We started from a minibinder of 92 residues, lying against the helices of a PhoU family protein from the phosphate signaling complex of Bacillota.

The target sequence: MVNNSLDISIDTLKEQTVLMMEKCEEAIEKSVTCMIEKDLEGARKVVEDDEEINKLREEIRDKSIELIVLKQPMARDLRFIYSLGNISIELERIGDYAANIAREMLKIGGEAYIKELIDIPKMAKECKSMMSQLEKL

The starting binder: MNRLEKLLIFALLHIEIRYLLVMFKFAELLVDDEEEIEKIKKVKELIKKAIKIFEEMEREEDFDDEDIEELRELIREAIPEFVESLKKIREE

Co-folded model of the target and the binder:
Amino acid sequence: MVNNSLDISIDTLKEQTVLMMEKCEEAIEKSVTCMIEKDLEGARKVVEDDEEINKLREEIRDKSIELIVLKQPMARDLRFIYSLGNISIELERIGDYAANIAREMLKIGGEAYIKELIDIPKMAKECKSMMSQLEKL
Amino acid sequence: MNRLEKLLIFALLHIEIRYLLVMFKFAELLVDDEEEIEKIKKVKELIKKAIKIFEEMEREEDFDDEDIEELRELIREAIPEFVESLKKIREE
């Protein structure tokens, strides 16, 4: 039995997950840039914007539960919906750690010693590249 | 390496490990082929090792440069395998 309503709802979850990935990518880039440039206002914005990531996780979780309860999806679709819920949890943790970088800058007040920066920007660039490749799926 | 650098590297390692978990979960959803399943199992074991080391570092709250480098090597080993597998899936 084909369920086009379920397929549309699953596509919506995919789009919300991609949006969450995009916001995580932005948070990672901004948190590291703000730390390097000692941009206190930028760091505060990274911390504030983390609420959008948290909201997306809640929306994805709520939608996933709703779909499972109301549509009773079959095995393949059930695994997919459940996995997107789990992915959103990991993305929220990614956002949390990006915000923590910004919070550490705020605690130190921008006078932080950042002499050995080569590895940190390189690692941040790798994280962004990985996230961007997933978004193109 | 000073305390601030260790904290920043640790936060970025958190991010990389969680990103690998996301990649793994997507790969599980996209893979039908038994040969690709074997590649995914290999990466899953690397991720499990990384998570275990990371949780021990987090629990102890005391970590050194060797712990950080061990984690980075595991992550570097896993990333190229995922990127190649995901590119092949996209080309299909």

Binder helix 1 made most of the contacts, setting L8, L12, I15, Y19 and F26 against a largely hydrophobic surface that included target I101, I94, M130 and I87. Helix 3 lay alongside, reaching target D119, M130 and L137. Every structure and outcome you will meet here was computed, and none was measured in an experiment. Each candidate was made by mutating the running best.

## Candidate 1

For H14→R, the predicted outcome was essentially no change in affinity. In binder helix 1, histidine had both touched target Y97 and hydrogen-bonded to it. Arginine kept only the packing, which suggested that the bond was dispensable. The starting design stayed.

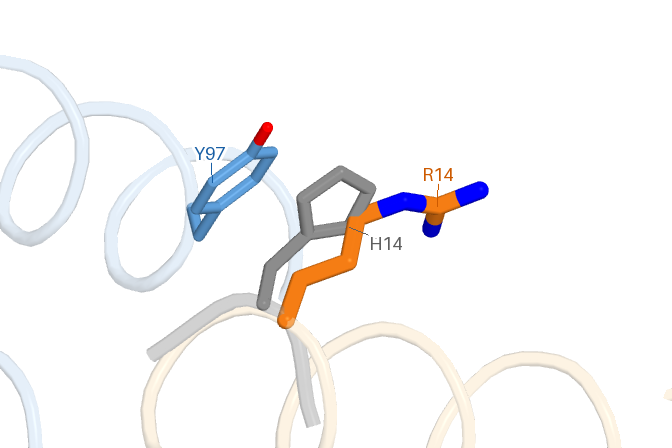
H14→R beside target Y97, with the old side chain gray, the new one orange and target residues blue. In every panel, a dashed line is a polar contact in that particular model; the description keeps to bonds found in a majority of the models.

## Candidate 2

With E16→N/Y19→F/R90→K, the binder was predicted to bind far more tightly, and it became the running best. Asparagine removed a negative charge near target E126. Phenylalanine, lacking tyrosine's hydroxyl, kept target I94 and M131 and reached E25, I28 and L91. Lysine in helix 3 let go of target K136 and L137. Less repulsion and easier burial of the ring were plausible causes, though neither was tested alone.

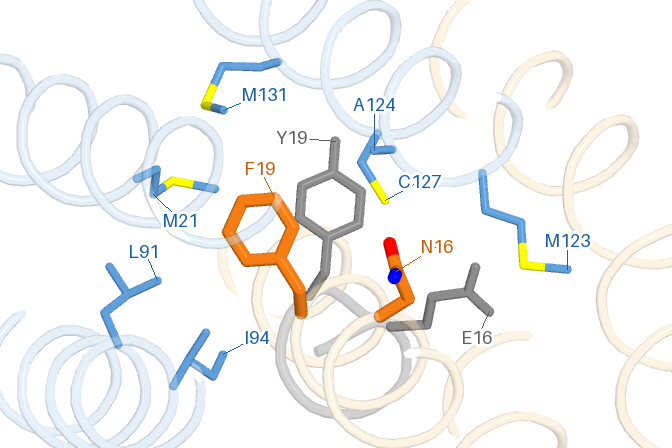
Y19→F and E16→N among target M21, L91, I94, M123, C127 and M131.

## Candidate 3

Against the running best, F24→L/L30→M/R76→E gave far weaker predicted binding. Binder F24 had rested on target M130 and binder L30 on target L137, while R76 in helix 3 had no consistent partner. The variant could not be placed reliably, so the cause stayed open.

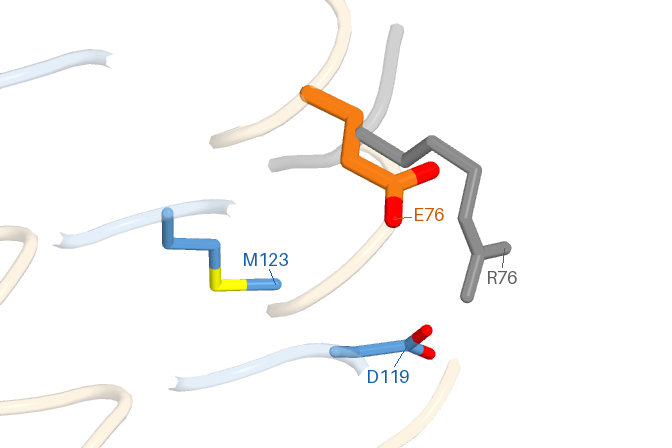
R76→E near target D119 and M123, with the variant overlaid on the earlier pose.

## Candidate 4

The N16→S/F19→L change hurt predicted binding. Serine, like asparagine, only grazed the target. Leucine kept target I94 but traded E25, I28 and L91 for C127 and M130 as the binder shifted. It may have filled that hollow less well than a ring.

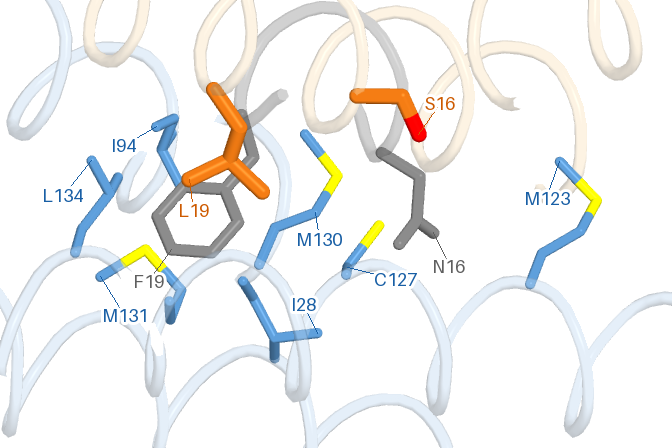
F19→L and N16→S with target I28, I94, C127, M130 and M131.

## Candidate 5

Think of I15→R/F19→W as a large downgrade to predicted binding. Arginine formed a salt bridge with target E25 but lost isoleucine's contacts with target Y97 and A98. Tryptophan hydrogen-bonded to the same glutamate, and the binder moved. The new polar bonds apparently could not pay for extra charge and bulk in hydrophobic surroundings.

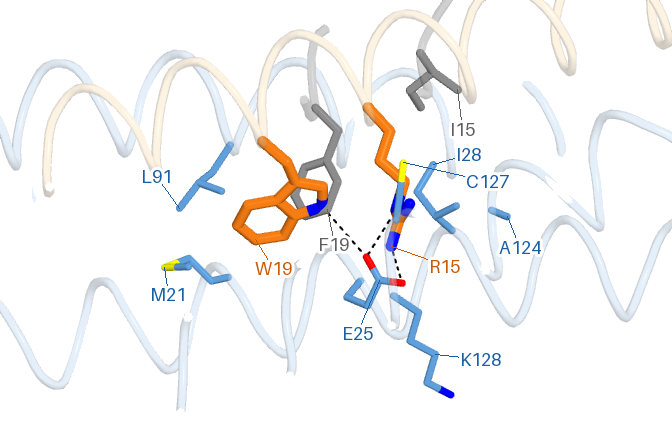
F19→W and I15→R near target M21, E25, I28 and L91.

## Candidate 6

I15→K/V22→L was predicted to be highly detrimental to binding. Binder I15 and V22 had both leaned on target I94 and its neighbours, and no dependable arrangement emerged for the variant. Burying lysine's charge was a reasonable suspect, although leucine might also have crowded its site.

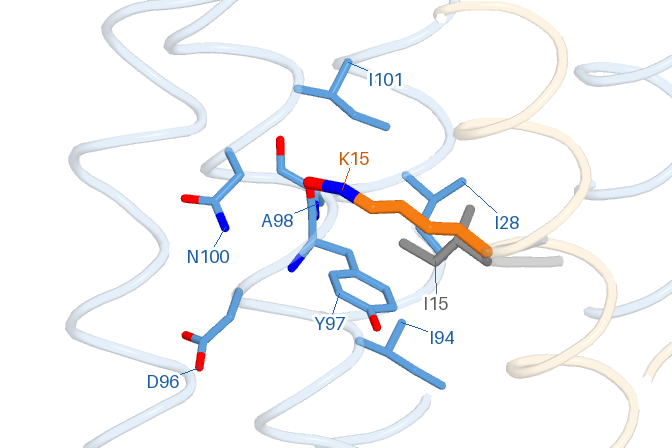
I15→K among target I28, I94, Y97, A98 and I101.

## Candidate 7

For R18→K, the prediction was a gain of affinity, making this the running best. Arginine in helix 1 had brushed target I94. Lysine also brushed target Y97, and binder A11 gained contact with that ring. The slimmer side chain, with the same charge, may have let the helix settle, but these light contacts explained little.

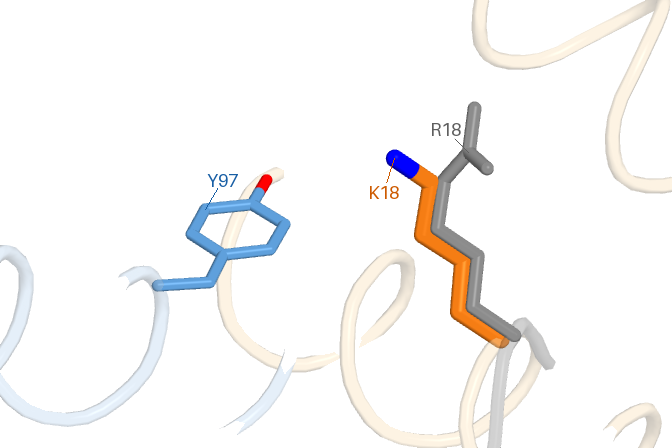
R18→K beside target Y97.

## Candidate 8

With H14→L/K25→H/I75→F, the binder was expected to hold far more loosely. Leucine lost the hydrogen bond to target Y97, and histidine exchanged lysine's salt bridge with target E90 for contact with I87. Position 75 stayed on target M123. Since losing that hydrogen bond had been tolerated earlier, the salt bridge seemed the likelier cost.

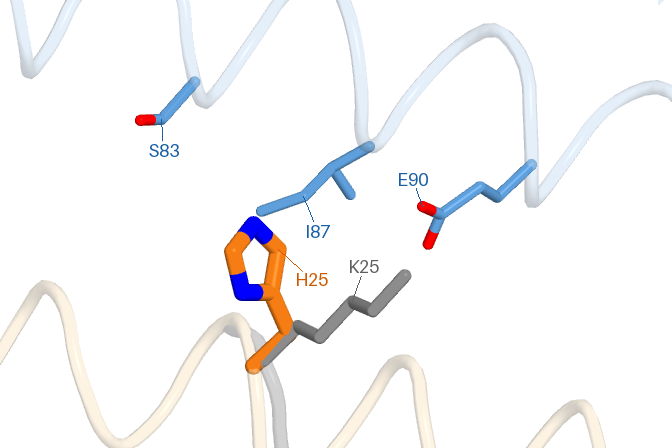
K25→H near target S83, I87 and E90.

## Candidate 9

Compared with the running best, E81→L was modelled as binding far more weakly. Neither side chain at this helix 3 position consistently met the target. Elsewhere, binder A11 lost target Y97 and binder L12 lost target M35, but the contacts did not reveal why.

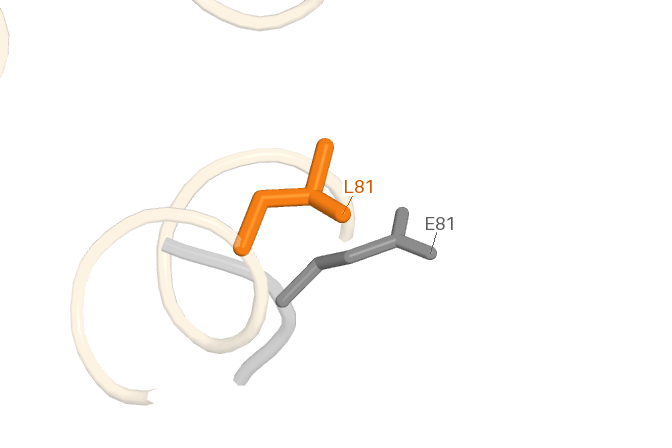
E81→L with the old binder overlaid on the new pose, and no target residue near enough to draw.

## Candidate 10

The A11→W/K18→M/L86→Q change was about neutral for predicted binding and was not kept. Tryptophan extended to target E104, and methionine sat more fully against target I94 and Y97. In helix 3, glutamine gave up leucine's contacts with target M130 and L134. Gains on one helix may have offset losses on the other.

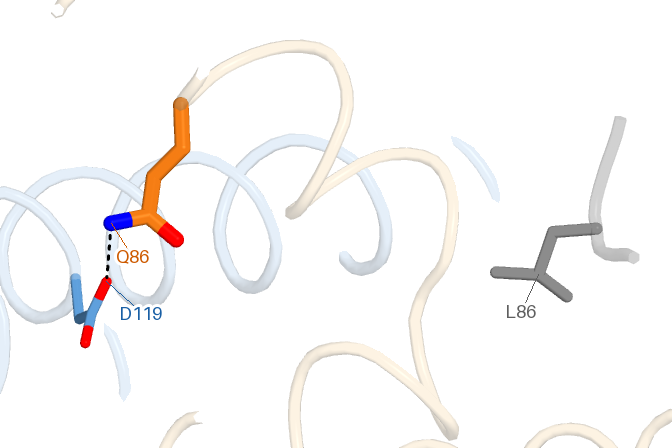
L86→Q and target D119, with the old binder overlaid on the new pose.

## Candidate 11

You can regard L8→S/I75→A/R76→Q as a steep downgrade to computed binding. Serine still touched target M35, but alanine no longer reached target M123, and glutamine lost arginine's salt bridge to target D119. The binder shifted, perhaps because helix 3 had lost both hydrophobic and charged support.

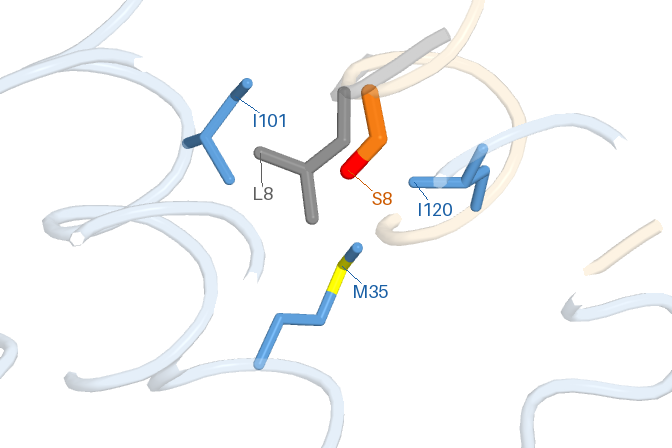
L8→S near target M35, I101 and I120, with the old binder overlaid on the new pose.

## Candidate 12

L20→Y/K25→M/A27→R was expected to be detrimental to binding. Along helix 1, tyrosine met target M131 instead of M130, and methionine could not keep the salt bridge to target E90. Arginine hydrogen-bonded to the backbone of target L134, which seemingly did not compensate in the repositioned binder.

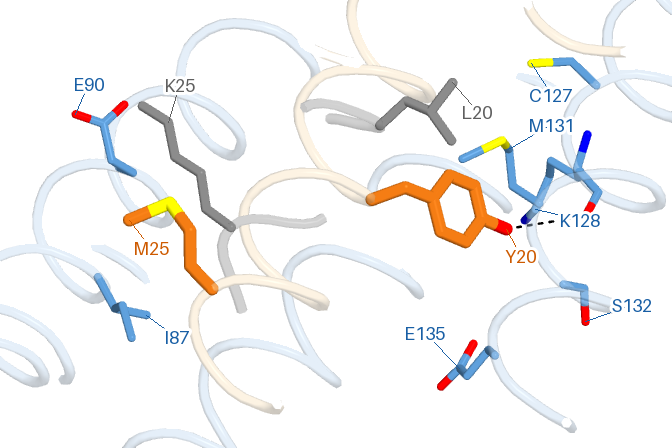
L20→Y and K25→M near target I87, E90, C127 and M131.

## Candidate 13

For V22→A/E61→D, the predicted result was a large loss of affinity. Valine had nestled against target E90, L91 and I94, and alanine held none of them. Binder position 61 sat in a loop without lasting target contact either way, so the missing valine bulk was the more probable cause.

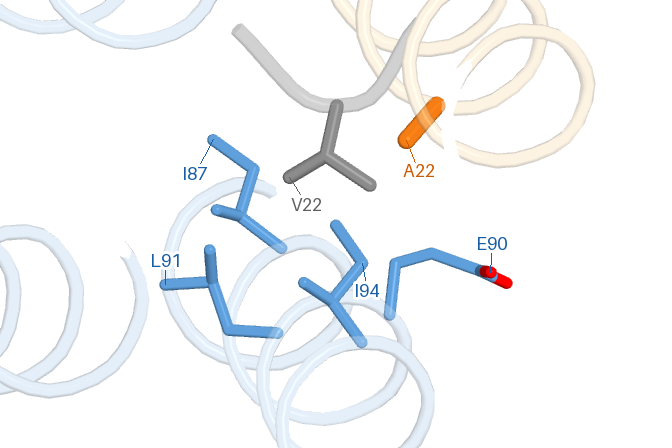
V22→A facing target I87, E90, L91 and I94.

## Candidate 14

With L4→F/I15→W/F19→L, predicted binding was far looser. Binder L4 had touched target I108, while binder I15 and F19 had shared the surface around target I28 and I94. No trustworthy placement emerged. Tryptophan may have overfilled one site while leucine underfilled the next.

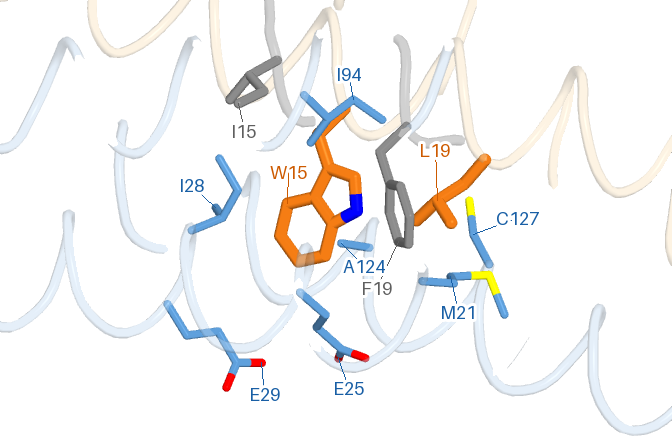
F19→L and I15→W among target M21, E25, I28, I94 and C127.

## Candidate 15

Next to the running best, N16→M/F82→N was computed to bind far more weakly. Methionine reached beyond target M123 to E126 and C127, while asparagine in helix 3 lost a faint contact with target M130. The binder moved. Replacing phenylalanine might have disturbed its own packing, but the two effects were not separated.

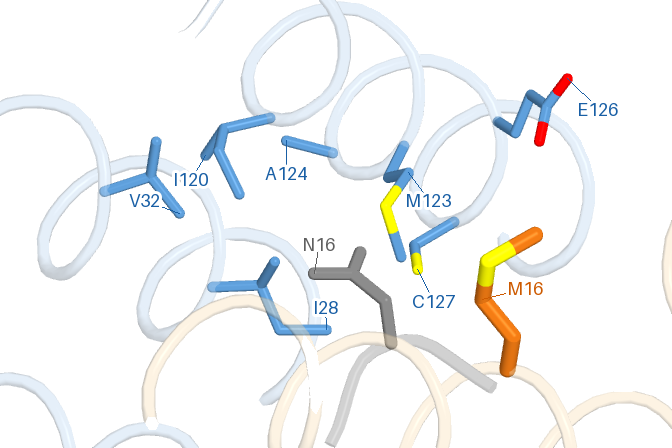
N16→M near target I28, M123, E126 and C127.

## Candidate 16

The L12→A/I79→M change helped predicted binding and was kept. Leucine had spread across target S31, V32, M35, I101, M105 and I120, whereas alanine touched only I120. Methionine retained isoleucine's partners, target M123 and E126. Eased crowding or a more adaptable side chain could have helped, though the contacts did not settle the matter.

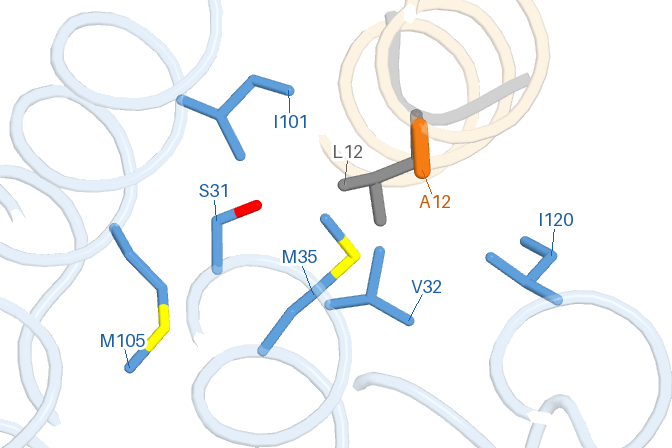
L12→A among target S31, V32, M35, I101, M105 and I120.

## What the predictions favored

Candidate 16 was the overall best, with far better predicted binding than the start. It carried L12→A/E16→N/R18→K/Y19→F/I79→M/R90→K.

The final binder: MNRLEKLLIFAALHINIKFLLVMFKFAELLVDDEEEIEKIKKVKELIKKAIKIFEEMEREEDFDDEDIEELRELIREAMPEFVESLKKIKEE

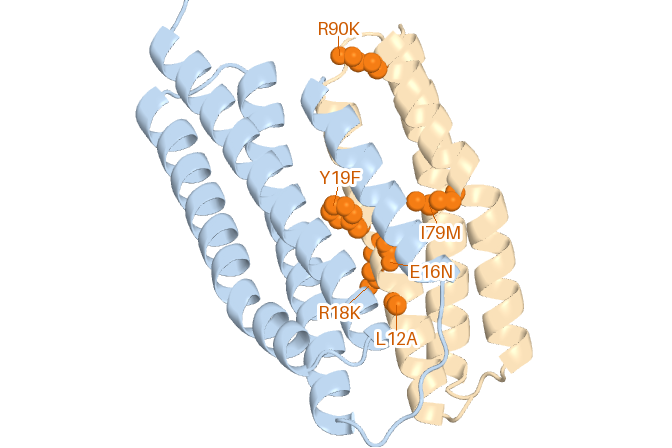
The final complex, with the target pale blue, the binder pale orange and side chains that differ from the start as orange spheres.

The predictions favored a hydrophobic face on binder helix 1 with closely matched sizes: isoleucine at 15, phenylalanine at 19 and valine at 22, gathered around target I94, with binder F26 extending the face toward target I87. Nearby, they favored neutral asparagine at 16, lysine over arginine at 18, and alanine at 12 paired with methionine at 79.

Around that core, the best design kept salt bridges from binder K25 to target E90 and from binder R72 and R76 to target D119. It also kept hydrophobic I75 and L86 on helix 3, against target M123 and M130.

The predictions argued against charge or great bulk at binder position 15, shrinking 19 or 22, and giving up those salt bridges, although these lessons came from combined mutations. They also disfavored leucine at 81, so even a position away from the interface deserved care.